Side-chain changes in a minibinder against an HD domain-containing protein

The binder covers a largely helical surface of an HD domain-containing protein from unclassified Candidatus Micrarchaeota, where aromatic and aliphatic side chains lie beside charged loops. All structures and binding effects described here are computed, and none has been measured.

Target: MLVEMKTRLRSLRRKVRALFDEADLRVGREKWYFDVHVLPCTSIGLKLAKEYGVDEQVVEAACLLHDVGLIGSGTENHEKRSAIRAAELLKEAGINDEKFVSSVQDAIASTALEQKPHNIESKVVRTADAMAHMTTLHYYWKAHLKKDFKDFESWFKKKIEKDYAKICFKKQKKELQPAYAYLKKLF

Starting binder: MTKKEIRKEARKLLRELIKAAKEYRKEFPPNEDGDYDPDKKEKAQEEIREYILKQAELHKLYLKA

The predicted pose of the binder on its target:
């Protein structure tokens, strides 16, 4: 049973990497999104899941899947599209337990700033997403996609405030304060 | 470098990154299907990657300054 879930999550990871790598290449870009954001988000999420004593498998699946709604679409409502797409991708990986799928979908939806996370595992995923943005090269890779510097600056100022606000735990918020201070002072 | 100098360099490199990406899109626009020429894409991505990696270096320097 546990070996089967571990194997299915490994297969899911390979599938999600392929989806993001293909999406990056489709728009004429270098493969970056999975390695720069999705994988670090998953790594941070697993570390937080251990720290806060929540289901590591739900957190892993949610982190892997949380941005799949960006593929082929804009950023608006991508969290809800990701939650819907996650059920399909979990089914393709052989993960059909309704409670597991529902927990993953709820955690993904909670990565939207305005969505209130209902449990600790959702707070973990939401926090991991924000921390992955703030501690990697994600913002700078996003910069190369912007039309001009003014467009980037407007987006970046709003984005760093949203990300810092999404951190659900006092410990992690304090840990990220130096990165937030640096990013906020760039403009 | 002081913290102020590091921030100034980071902003300069961000402007250069976005300018380079914009110039690439003008010089080598995607085809009707939205695909880029793979050979020209690789050269542009090497330049963009260099700008981005410099941001990581500047952030590390800032935290130590």

The binder has 65 residues, with two helices joined by a loop. Each mutant is made from, and compared with, the best design so far, called the incumbent. Changes are always in the binder.

1. L17->K, K41->R and Y62->W alter residues resting on target H144, G28 and Y182, respectively. Predicted affinity worsens sharply. No reliable binding arrangement emerges, so the cause is uncertain, although burying a charge at position 17 could be costly.

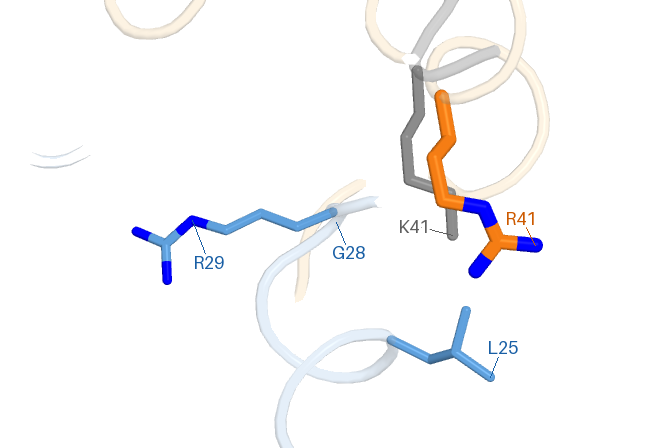
K41->R near target L25, G28 and R29, with the old side chain gray, the new one orange and target residues blue. These views use one predicted model apiece and draw its polar contacts as dashes; only those that persist from model to model count as bonds in the text.

2. A10->G changes a first-helix alanine that grazes target Y182 and L186, and Q45->M a second-helix glutamine against target E30. With both in place, predicted binding falls steeply. M45 adds target W141, but binder L14 loses target Y140. Glycine may loosen the first helix, outweighing the added contact.

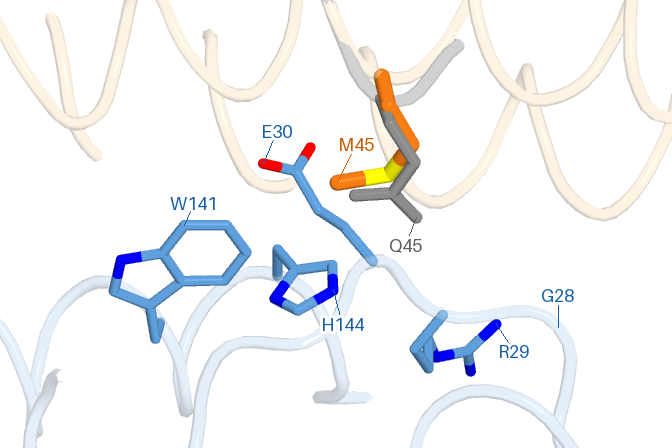
Q45->M near target E30, W141 and H144.

3. L14->F replaces a leucine nestled among target Y140, F152 and F187. K22->E and R25->V remove a faint contact with target K147 and hydrogen bonds to the target backbone at H144 and K146. The computed verdict is strongly detrimental. The complex cannot be modelled with confidence. Phenylalanine may crowd the aromatic cluster, and valine cannot supply arginine's side-chain hydrogen bonds.

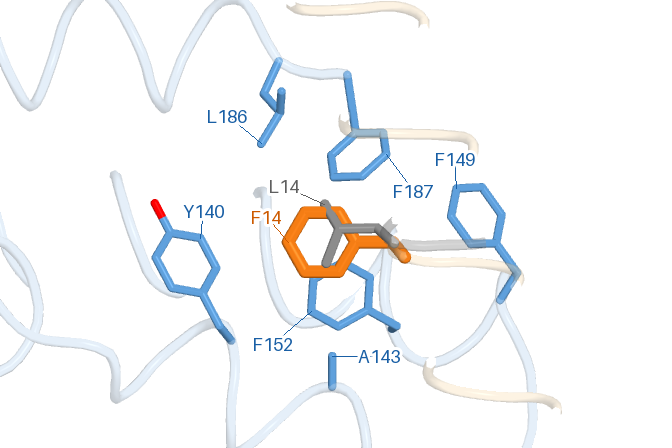
L14->F near target Y140, F152 and F187.

4. R15->H, L17->F and A21->S change first-helix residues, the arginine lying against target F149 and the other two against H144. With these introduced, binding is expected to weaken greatly. H15 retains target F149, F17 adds A143, and S21 hydrogen-bonds to H144. These contacts do not explain the loss.

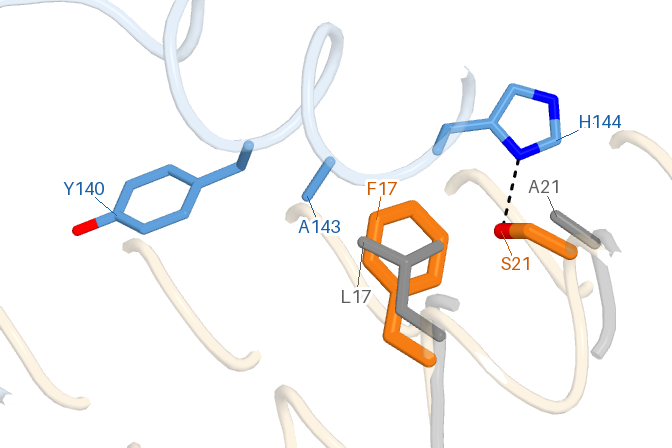
L17->F and A21->S near target Y140, A143 and H144.

5. D35->N alters a loop residue with no stable target contact, and I52->T a second-helix residue seated on target L137, Y140 and W141. Modelled affinity worsens markedly. N35 brushes target R26, and T52 keeps the same neighbours, while binder L14 loses target Y140. A smaller, polar side chain probably suits this hydrophobic patch poorly.

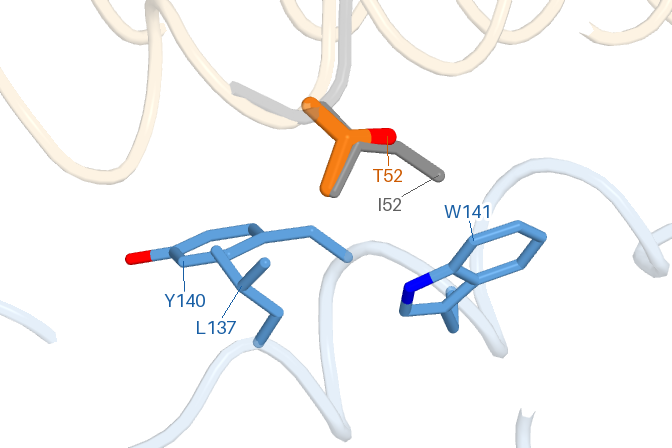
I52->T near target L137, Y140 and W141.

6. R11->W, R25->M and Y36->F replace hydrogen-bonding residues: R11 binds the target backbone at L186, R25 that at H144 and K146, and loop residue Y36 binds target R29. With all three in place, predicted binding falls heavily. No dependable pose is found. The combined loss of polar anchors is a plausible cause.

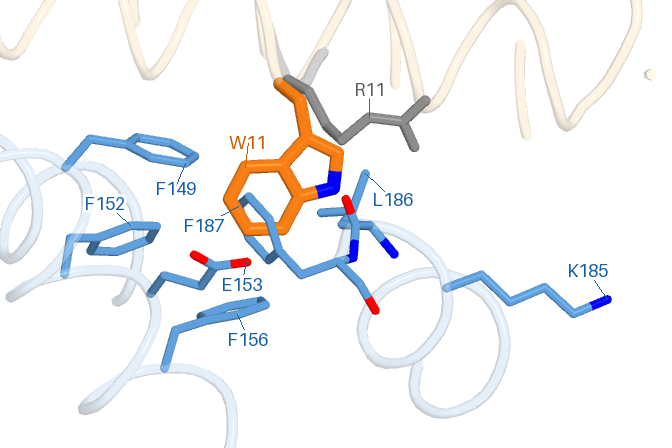
R11->W, laid onto the earlier design's pose, near target K185, L186 and F187.

7. R7->K changes a first-helix residue against target K185, while Y36->F removes the hydroxyl from the tyrosine contacting target G28 and R29. The pair is predicted to be highly detrimental. K7 adds target L186, but F36 loses the R29 hydrogen bond and only skims G28, and binder L14 loses target Y140. The hydroxyl may hold the loop against the target, though its effect is not isolated.

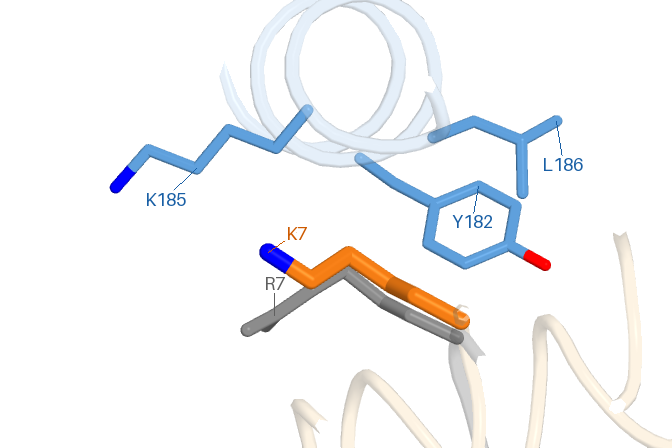
R7->K near target Y182, K185 and L186.

8. A10->V enlarges the alanine near target Y182 and L186, and R11->Q shortens the arginine contacting target L186 and F187. If both are introduced, binding is expected to weaken substantially. V10 meets target L186, and Q11 preserves the arginine's contacts, including the backbone hydrogen bond. Binder R7 now lies close to the like-charged target K185. That repulsion may contribute, as may valine's lower helix propensity.

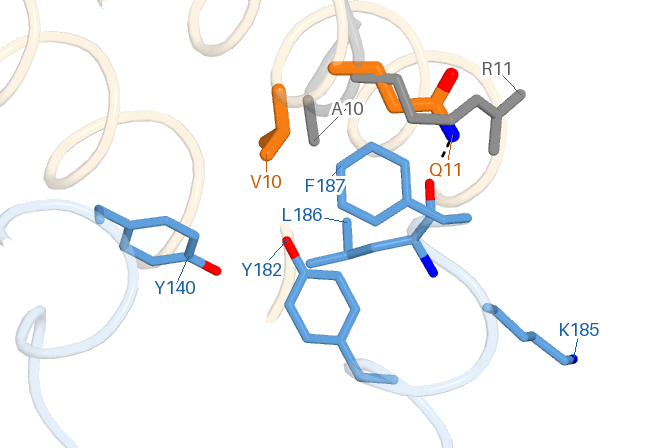
R11->Q and A10->V near target Y182, L186 and F187.

9. A21->N alters the alanine against target H144, R49->A removes a salt bridge to target E30, and L58->Y enlarges a residue just reaching target Y182. Computed affinity worsens greatly. The binder's placement becomes uncertain. Lost charge pairing or crowding at position 21 could be responsible.

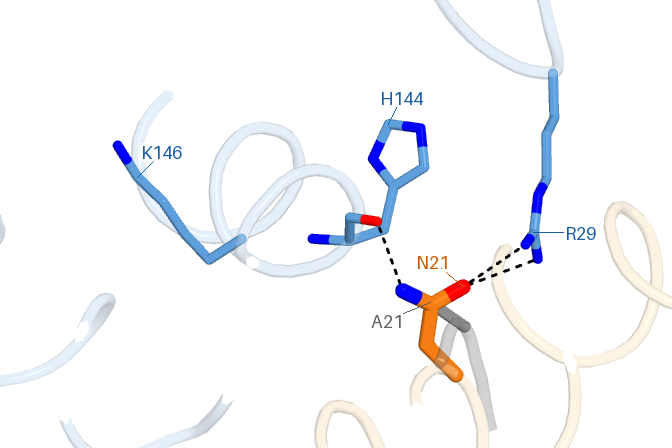
A21->N near target R29, H144 and K146.

10. P29->I replaces a loop proline with no lasting target contact, and H59->Q a second-helix histidine against target A179 and Y182. With these in place, predicted binding rises, and the mutant becomes the incumbent. I29 reaches target G28, while Q59 keeps Y182. Binder L17 shifts from target H144 to Y140 and A143, and binder R25 gains a hydrogen bond to the target backbone at K147. The new loop contact and better seating of the first helix may both help.

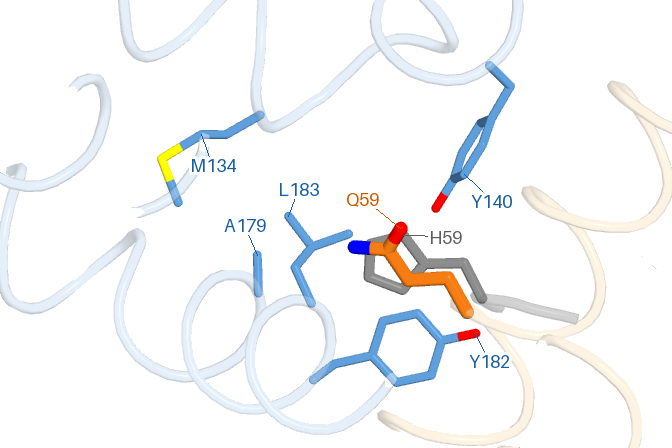
H59->Q near target A179 and Y182.

11. I18->V trims a first-helix residue touching target A143, D148, F149 and F152. K26->E reverses a charge without steady target contact, and L53->F enlarges a second-helix residue at the edge of target L137. The computed verdict is beneficial, and all three changes pass into the new incumbent. V18 gives up only target A143, E26 stays unengaged, and F53 settles against L137. Fuller hydrophobic coverage is a plausible reason, although no change is tested alone.

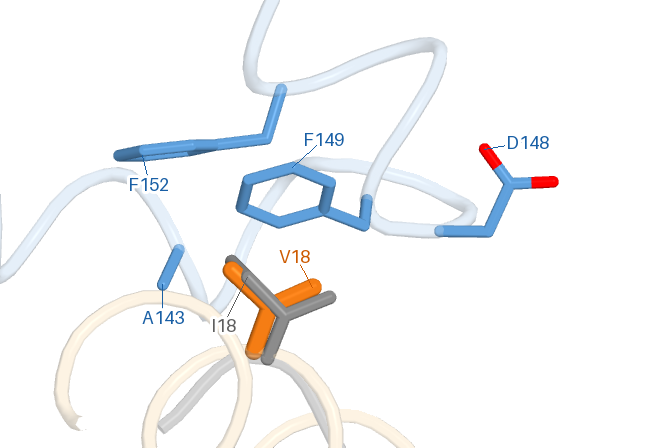
I18->V near target A143, D148, F149 and F152.

12. R25->Q shortens the arginine bonded to the target backbone at H144, K146 and K147, and A56->Y enlarges an alanine close to target L137. With these introduced, binding is expected to weaken sharply. Q25 makes no sustained contact. Y56 meets target T136 and L137, but binder R49 loses its packing against target E30 and W141. Glutamine probably lacks the reach and charge to engage the carbonyls at this helix end, consistent with the valine and methionine mutants.

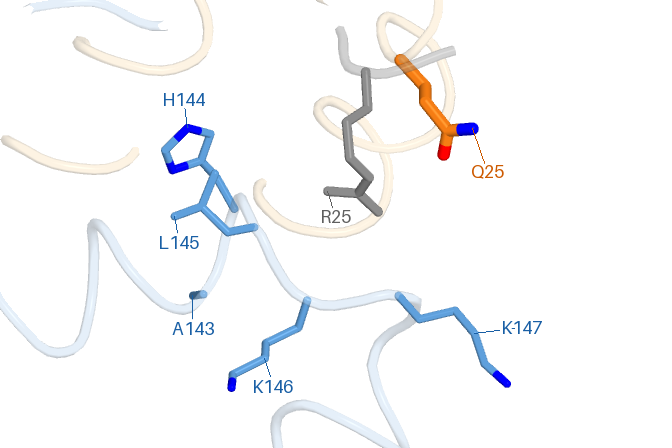
R25->Q near target H144, K146 and K147.

13. A21->G removes a methyl group now against target A143, and Q45->E places an acid where glutamine touches target E30. Predicted affinity is roughly maintained, and the incumbent stays. G21 lightly contacts target H144, and E45 sits near the like-charged E30. Binder L17 and V18 regain target H144 and A143, respectively, perhaps offsetting the repulsion and R25's lost bond to target K147.

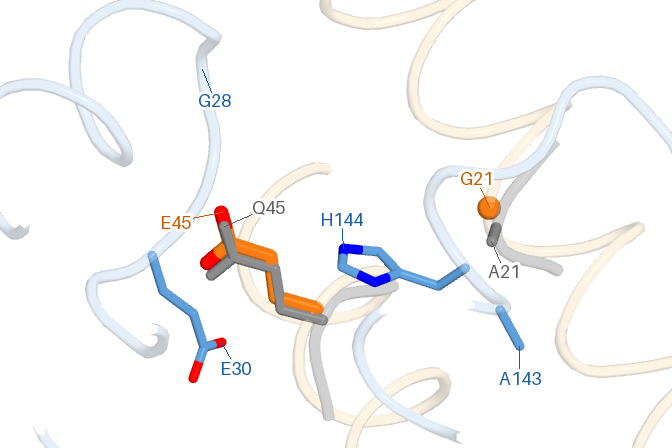
Q45->E and A21->G near target E30, A143 and H144.

14. L17->D and I52->Q replace hydrophobic residues, the first on target Y140 and A143, the second on L137, Y140 and W141. With both in place, predicted binding falls steeply. D17 scarcely reaches target Y140, and Q52 retains only W141, to which it hydrogen-bonds. That bond probably cannot repay the lost nonpolar contact, in keeping with the threonine mutant.

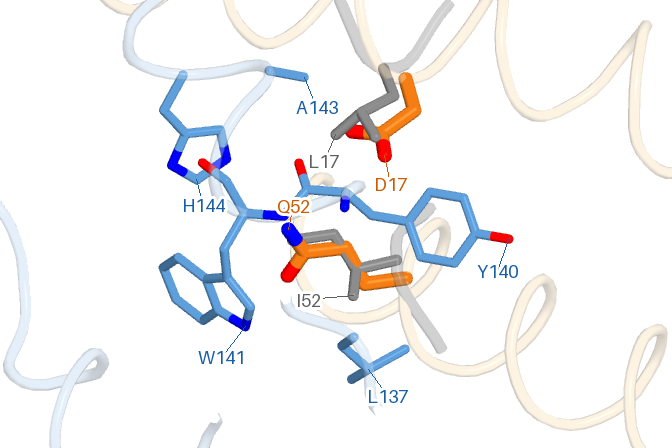
I52->Q and L17->D near target L137, Y140, W141 and A143.

15. Q59->R and Y62->F change second-helix residues that both lie against target Y182. The pair is predicted to be essentially inconsequential and is not kept. Both retain target Y182, and R59 hydrogen-bonds to the target backbone at M134. Binder R11 trades packing against target L186 for a salt bridge to E153. The Y62 hydroxyl appears dispensable in this setting.

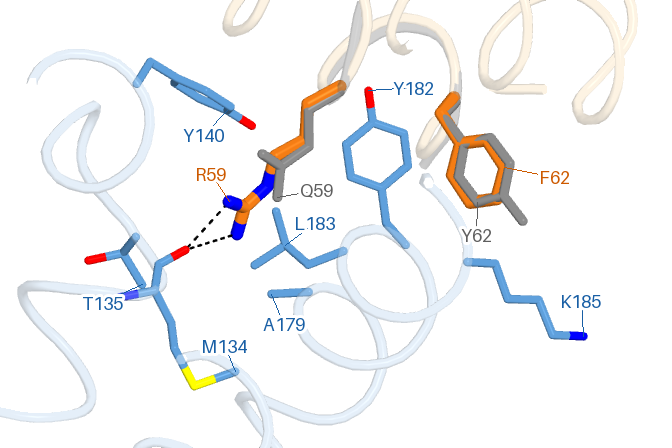
Q59->R and Y62->F near target M134 and Y182.

The best design is mutant 11, carrying I18->V, K26->E, P29->I, L53->F and H59->Q. It has a confidently modelled interface and is predicted to bind far better than the starting binder.

Final binder: MTKKEIRKEARKLLRELVKAAKEYREEFIPNEDGDYDPDKKEKAQEEIREYIFKQAELQKLYLKA

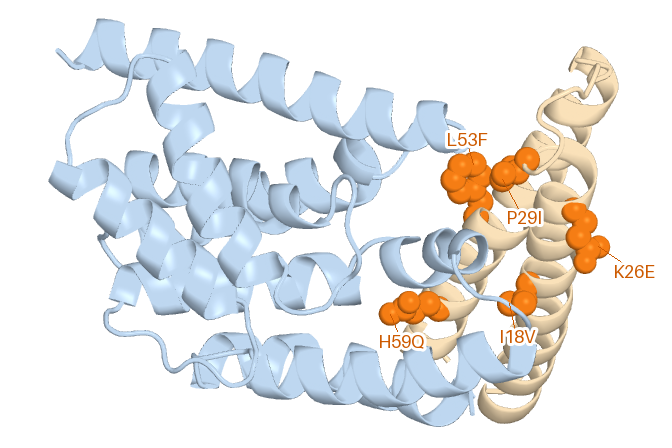
The final complex, with the target pale blue, the binder pale orange and side chains that differ from the start as orange spheres.

The predictions favor aliphatic side chains at binder positions 14, 17, 18 and 52, covering target L137, Y140, W141, A143, F149 and F152, with phenylalanine at 53 against target L137. Around this core, they favor arginine at binder positions 25 and 11 for target backbone bonds and at 49 for target E30. Binder position 21 suits a very small residue, and the loop suits I29 and Y36. Beside target Y182, the binder accepts glutamine or arginine at 59 and tyrosine or phenylalanine at 62. The predictions argue against polar residues in the core, larger rings at 14 or 17, and loss of R25 or the Y36 hydroxyl, though each inference rests on changes made in combination.